Biochemist: The target is a Knr4/Smi1-like domain-containing protein from Sphingomonadales.

Target sequence: MGVSDRYVGWKKQQLRWFNSPDGRQYGGACQTSVENLEKRYSISIPLDFKEYLLKAVPGSGTDLMDNDYFDWWPIDRIKNIPDEYEHEINNPEIAESAPKYLFFADYLIWCWAWAICCDVGPNYGKVVVIDGNDRFVADSFDAFVDMALTDVDALS

Starting minibinder: DEVEMEMLFDLDKKEAHVEVERDNDNREIVAQLADMFQKLLKKPHRKSREREFTMYVDDDEYEVTITIELYDDGKVARARVERVE

In silico complex, binder last:
């Protein structure tokens, strides 16, 4: 079962818990939107995260915060670290490629947020948390989703 | 919509102040908000923020507004909870 199928199943279950209308579309973003994001930041989006963006990323609409209070961003909200975050990254390994990281979700009211490395190299595809103790939390987006399903506290 | 509860949490002193306006069943809402706010204690708060979202308790729908407020002398998280009829 691919990452987008697990994410969609998990997200639909979370919406049941919120008892909210399905205001957002779960069918992902169009290919052009993904290509524009890559062009905007001069990045190569990792394949597992690209699959998520194409198949499962929420559309614009009402707030569909999940039961762990994670807000998963629609593609038009996704920004790189410099565009979104006004403070210094206090991990040099992350800071080195900060413009090539994409934030994709936050906790509650941006108490912290997660970003994925789109810089081809040793950290390509890894997920970080930016919370004032900025650090790597997953080796890939696929691993991040598995942790969200099984051990959510490890992600922060 | 009518306000059910306001909760203020002093992020510096780690103290909560709760005012319940209507519903004696607000204990679960207070517990969920307290859990959220305990996580806020771990993180720096560098600017004021506001977020509105929907919470469900026993199939009842609530609109929650959470604010981080920065003052010269402290930081406060505020939750305002309204039942959706």
């Amino acid at each position: 079962m691919g990452v987008s199928d697990r994410y969609v199943g998990w997200k639909k279950q979370q919406l049941r818990w919120f008892n909210s209308p399905d205001g957002r579309q779960y069918g992902g973003a169009c290919q052009t939107s993904v290509e524009n994001l890559e062009k905007r930041y001069s990045i190569s989006i990792p394949l597992d995260f690209k699959e998520y963006l194409l198949k499962a990323v929420p559309g614009s609409g009402t707030d569909l915060m999940d039961n762990d209070y994670f807000d998963w961003w629609p593609i038009d909200r996704i920004k790189n670290i410099p565009d979104e975050y006004e403070h210094e990254i206090n991990n040099p390994e992350i800071a080195e490629s900060a413009p090539k990281y994409l934030f994709f979700a936050d906790y509650l009211i941006w108490c912290w947020a997660w970003a994925i490395c789109c810089d081809v190299g040793p950290n390509y595809g890894k997920v970080v948390v930016i919370d004032g103790n900025d650090r790597f939390v997953a080796d890939s987006f696929d691993a991040f989703v598995d942790m969200a399903l099984t051990d959510v506290d490890a992600l922060s | 919509d009518e306000v059910e509860m306001e909760m203020l949490f002093d992020l510096d002193k780690k103290e909560a102040h709760v005012e319940v306006e209507r519903d004696n069943d607000n204990r679960e809402i207070v517990a969920q908000l307290a859990d959220m706010f305990q996580k806020l204690l771990k993180k720096p708060h560098r600017k004021s923020r506001e977020r509105e979202f929907t919470m469900y308790v026993d199939d009842d729908e609530y609109e929650v507004t959470i604010t981080i407020e920065l003052y010269d002398d402290g930081k406060v998280a505020r939750a305002r909870v309204e039942r959706v009829e």

Structural biologist: Every structure and binding outcome here is predicted, and none is measured.

Biochemist: Do P to L at position 44 and R to Q at 51 weaken or strengthen the binder's association?

Structural biologist: They are predicted to weaken it, leaving no reliable placement. The binder's loop residue P44 touches target G132, while strand residue R51 forms a salt bridge with target D71. Glutamine lacks that charge, a plausible but unisolated cause. The starting design remains our reference.

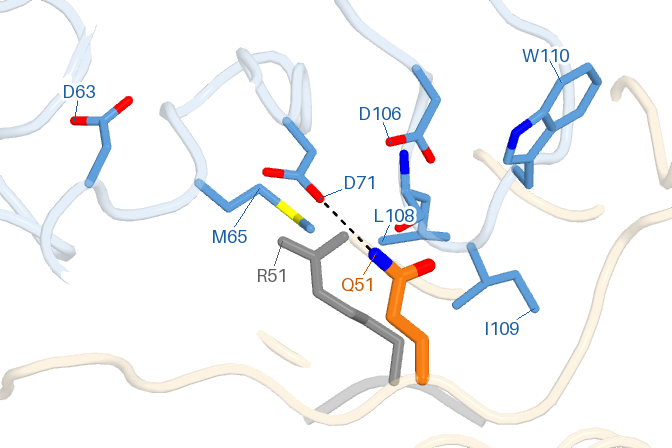
R to Q at binder position 51 near target D71 and L108, with the old side chain gray, the new orange and target residues blue. The close-ups each come from a single predicted structure, whose polar contacts are dashed; some don't hold up in repeat predictions, and the text doesn't count them.

Biochemist: How would you classify binding with M to I at position 36 and L to F at 40?

Structural biologist: Decreased, in the prediction. On the binder's helix, M36 rests against target Y69 and L108, and L40 against target C111. Branching or extra bulk may fit poorly, but the variant's pose is too uncertain to tell.

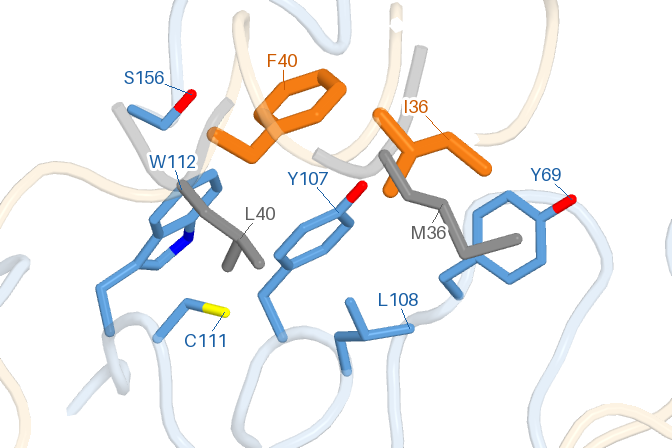
M to I at position 36 and L to F at 40, near target Y69, L108 and C111.

Biochemist: Do Q to E at position 32, R to G at 46 and K to R at 47 make it stickier?

Structural biologist: No, it is modelled as less sticky, with no dependable pose. Originally, binder Q32, R46 and K47 make polar contacts with target Y69, Y85 and E86, respectively. Glycine cannot keep the side-chain contact and may loosen the loop.

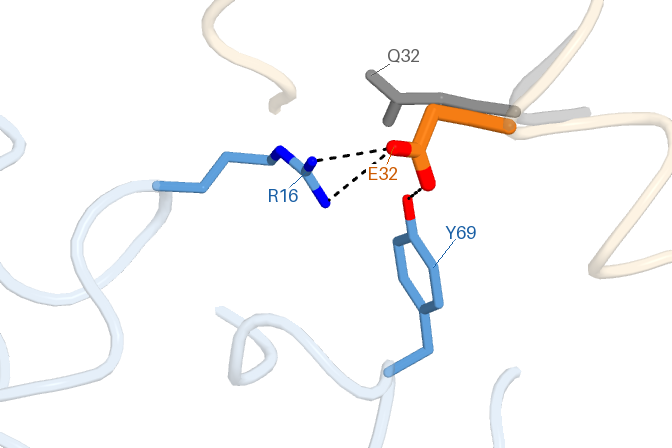
Q to E at position 32, near target R16 and Y69.

Biochemist: With L to Y at position 40, R to D at 51 and M to L at 55, is it stronger or weaker?

Structural biologist: Much weaker, by prediction, and its placement is unresolved. Aspartate would put negative charge where binder R51 pairs with target D71, suggesting repulsion. Tyrosine adds bulk by target C111, while binder M55 only grazes target Y69.

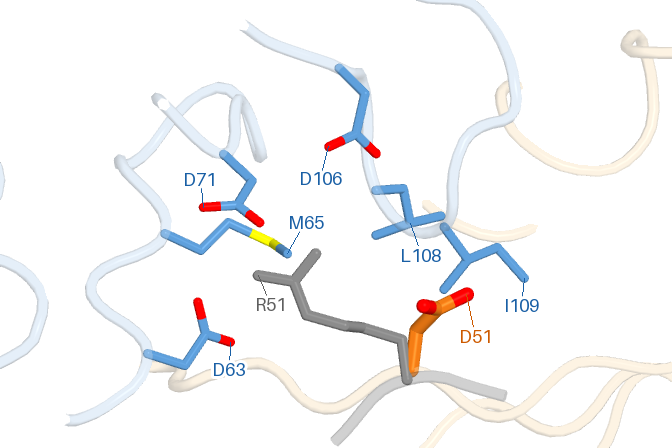
R to D at position 51, overlaid on the earlier pose, near target D71 and D106.

Biochemist: How do R to K at position 51 and I to L at 66 rank against the reference?

Structural biologist: Above it in predicted binding, so both carry forward. Binder K51 gives up target M65 but keeps the D71 salt bridge and L108 backbone hydrogen bond, and adds a bridge to D106. That acidic pair seems to suit lysine. Binder L66, like isoleucine, lies against target L108 and I109.

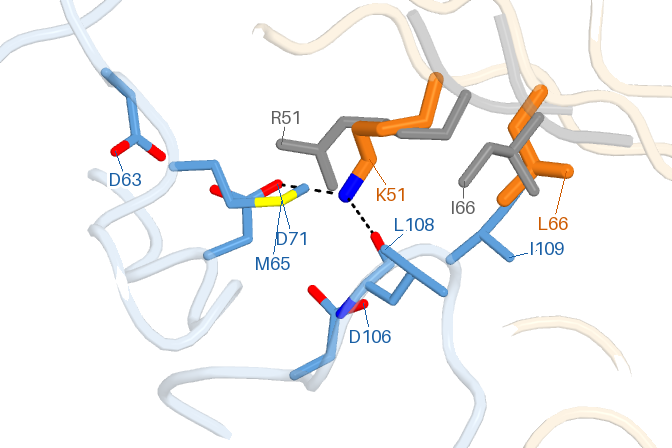
R to K at position 51 and I to L at 66, near target D71, D106, L108 and I109.

Biochemist: Suppose we have K to D at position 39, K to E at 42 and F to V at 53. Is it a poorer binder?

Structural biologist: Yes, far poorer in the prediction, without a trustworthy pose. In the reference, binder K39 contacts target Y107 and W112, K42 pairs with target D131, and F53 covers target M65, Y69 and L108. Reversed charges and a smaller hydrophobic side chain could both contribute.

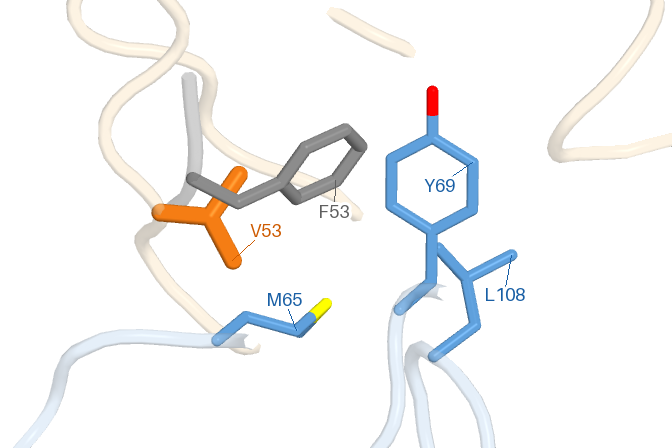
F to V at position 53, near target M65, Y69 and L108.

Biochemist: Do Q to R at position 32 and K to D at 47 weaken or strengthen association?

Structural biologist: They strengthen predicted association greatly, giving a new reference. Binder Q32 only brushes target Y69, whereas R32 lies against target W17 and hydrogen-bonds to its backbone. Binder D47 trades the salt bridge with target E86 for a hydrogen bond to H87, despite the like charges. Neither mutation can take sole credit.

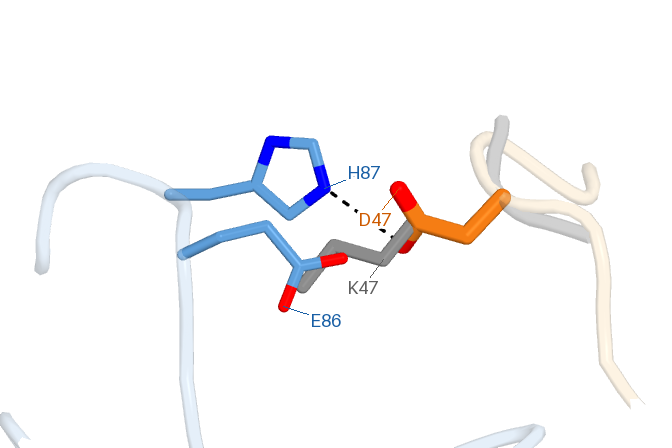
K to D at position 47, with the old binder overlaid on the new pose, near target E86 and H87.

Biochemist: Is binding increased, decreased or unchanged by L to I at position 40, H to P at 45 and I to Y at 68?

Structural biologist: Predicted binding is increased, and all three are kept. Binder I40 adds target I109 to its L108 contact. Where H45 skims target C111, P45 nestles against I109, W110 and C111, perhaps also stiffening the binder's loop. These gains may outweigh binder Y68 drawing back from target I109, and K39 and K42 losing aromatic contacts.

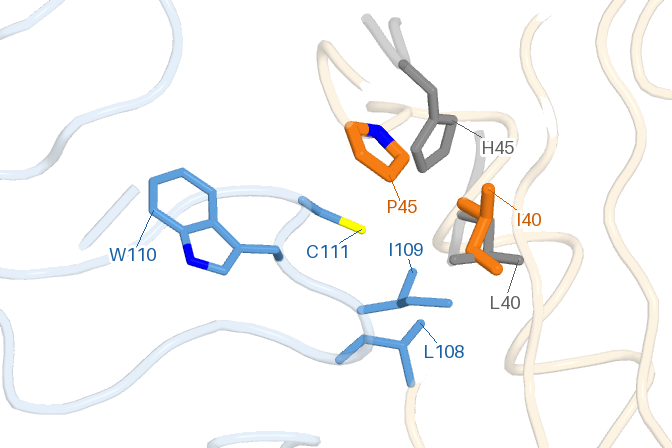
L to I at position 40 and H to P at 45, near target L108, I109, W110 and C111.

Biochemist: Is it stickier with R to A at position 32, I to F at 40 and D to S at 47?

Structural biologist: No, it is predicted to be far less sticky. Binder A32 loses target W17, and binder positions 40, 51 and 66 all stop packing against target L108. Phenylalanine may pry that patch apart. Binder S47 hydrogen-bonds to target E86 as well as H87, apparently without compensating.

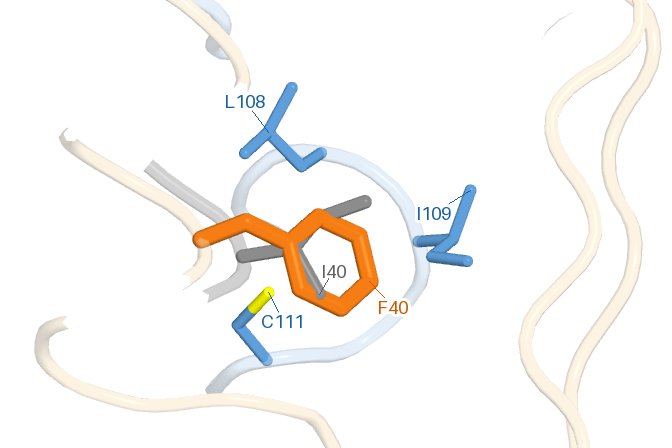
I to F at position 40, near target L108, I109 and C111.

Biochemist: Would D to W at position 35, M to F at 55 and Y to W at 68 give a stronger or weaker binder?

Structural biologist: A much weaker one, as modelled. On the binder's helix, W35 still touches target Y69 but loses aspartate's hydrogen bond, and K39 loses Y69 too. Binder F55 leaves methionine's partner, target F18, while position 68 stays marginal. The larger rings seem to disrupt more than they add.

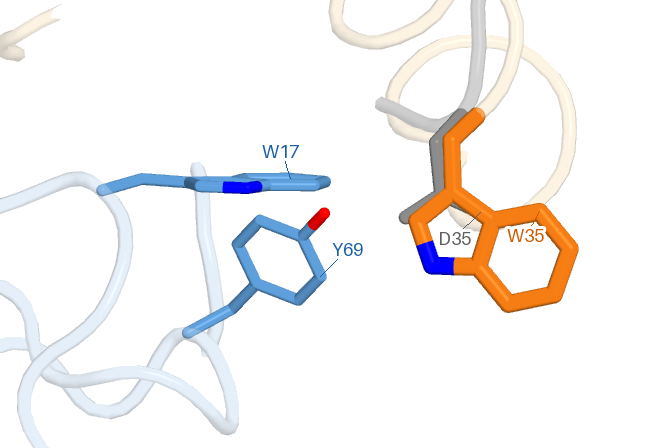
D to W at position 35, near target W17 and Y69.

Biochemist: Where do E to D at position 2 and R to L at 32 rank?

Structural biologist: About level with the reference in predicted binding, so neither is kept. Binder position 2 has no lasting target contact either way. Binder L32 loses target W17, but T54 gains backbone hydrogen bonds with target D63 and M65, possibly compensating. Arginine therefore looks dispensable at 32.

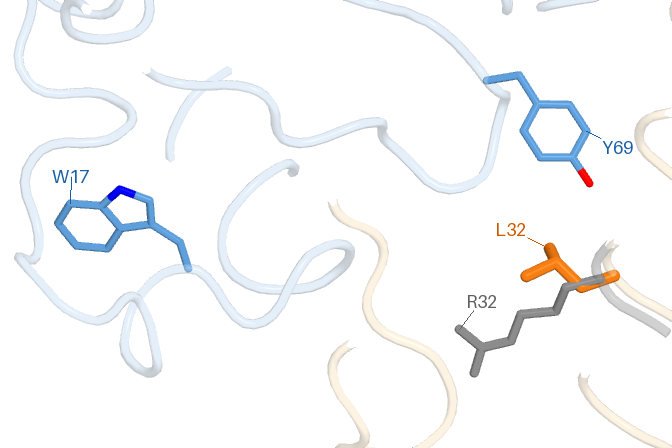
R to L at position 32, near target W17 and Y69.

Biochemist: Suppose we introduce P to H at position 45 and R to F at 49. Does binding suffer?

Structural biologist: Yes, severely, according to the prediction. Binder H45 leaves target I109, W110 and C111 for Y85, and neighboring K43 loses target W112 and its D131 salt bridge. Binder F49 retains arginine's partners, target I109 and W110, so I suspect the rearranged loop.

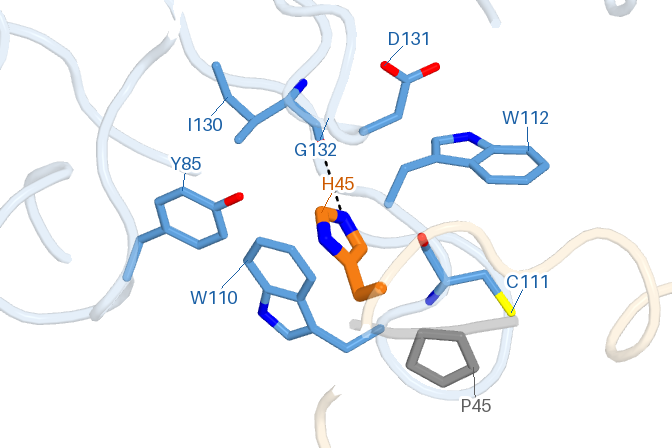
P to H at position 45, near target Y85, W110, C111 and D131.

Biochemist: Do P to K at position 45, R to Y at 46 and F to V at 53 weaken or strengthen association?

Structural biologist: They weaken it sharply in the model. Binder K45 loses target W110, Y46 loses the hydrogen bond to target Y85 and contact with G132, and V53 keeps target M65 but misses F18. Both loop and strand seem less well seated, so the blame may be shared.

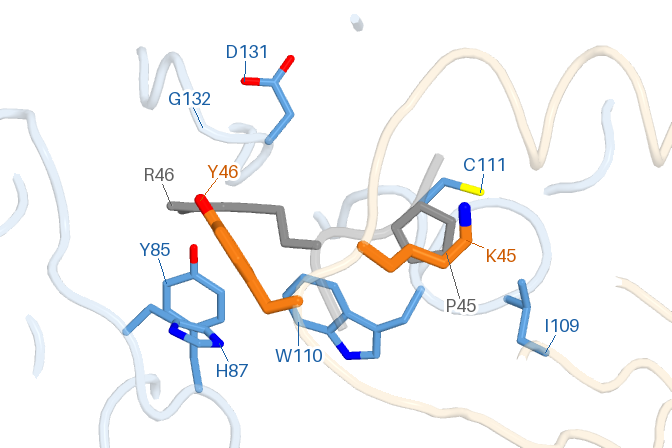
P to K at position 45 and R to Y at 46, near target Y85, H87, W110 and G132.

Biochemist: How do you classify K to R at position 43, E to S at 50 and E to L at 52?

Structural biologist: Predicted binding is essentially unchanged, and the reference stays. Binder R43 preserves the W112 contact and D131 salt bridge on the target, suggesting either positive side chain serves. Binder strand positions 50 and 52 hardly reach the target before or after.

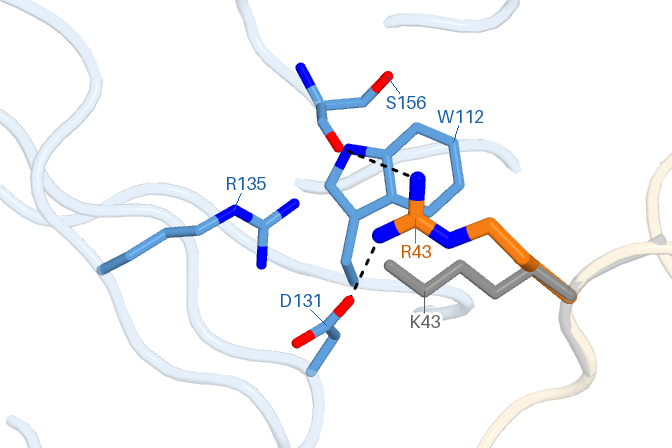
K to R at position 43, near target W112, D131 and R135.

Biochemist: Do R to I at position 49, F to L at 53 and M to Y at 55 make it stickier?

Structural biologist: No, it is computed to be less sticky. Binder I49 still meets target I109 and W110, but L53 and Y55 both lose target F18, with Y55 shifting to W17. Uncovering that ring may be the cost, though binder P45 and K51 also lose some packing.

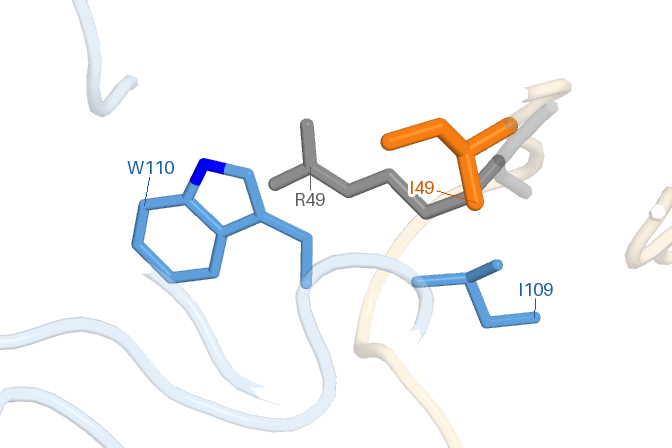
R to I at position 49, near target I109 and W110.

Biochemist: Which design is best overall?

Structural biologist: The one from round eight, predicted to bind far better than the start, with a confidently modelled interface. It carries R32, I40, P45, D47, K51, L66 and Y68.

Final sequence: DEVEMEMLFDLDKKEAHVEVERDNDNREIVARLADMFQKILKKPPRDSREKEFTMYVDDDEYEVTLTYELYDDGKVARARVERVE

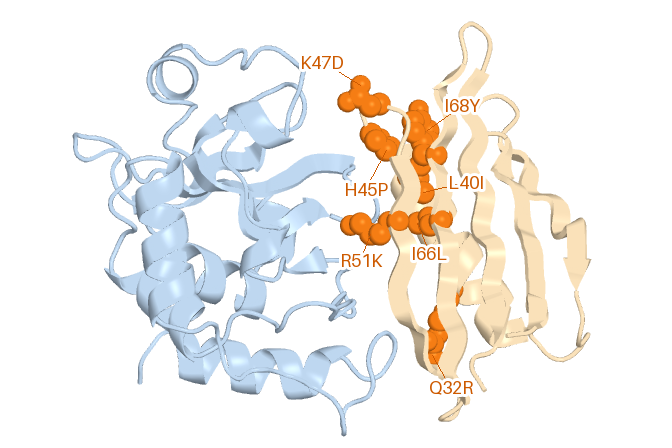
The final complex, with the target pale blue, the binder pale orange and side chains that differ from the start as orange spheres.

Biochemist: What does this target want from a binder?

Structural biologist: The predictions favor aliphatic side chains at binder positions 36, 40 and 66 around target L108, proline at 45 against target I109, W110 and C111, and F53 and M55 over target F18. They favor lysine at 51 for target D71 and D106, and a positive side chain at 43 for target D131. Binder D35, R46 and D47 supply hydrogen bonds to target Y69, Y85 and H87, respectively.

They disfavor aromatics at 40, removing the positive charge at 51, replacing P45, shrinking F53 and placing rings at 35 or 55. Since these mutations all come in combinations, each individual preference remains an inference.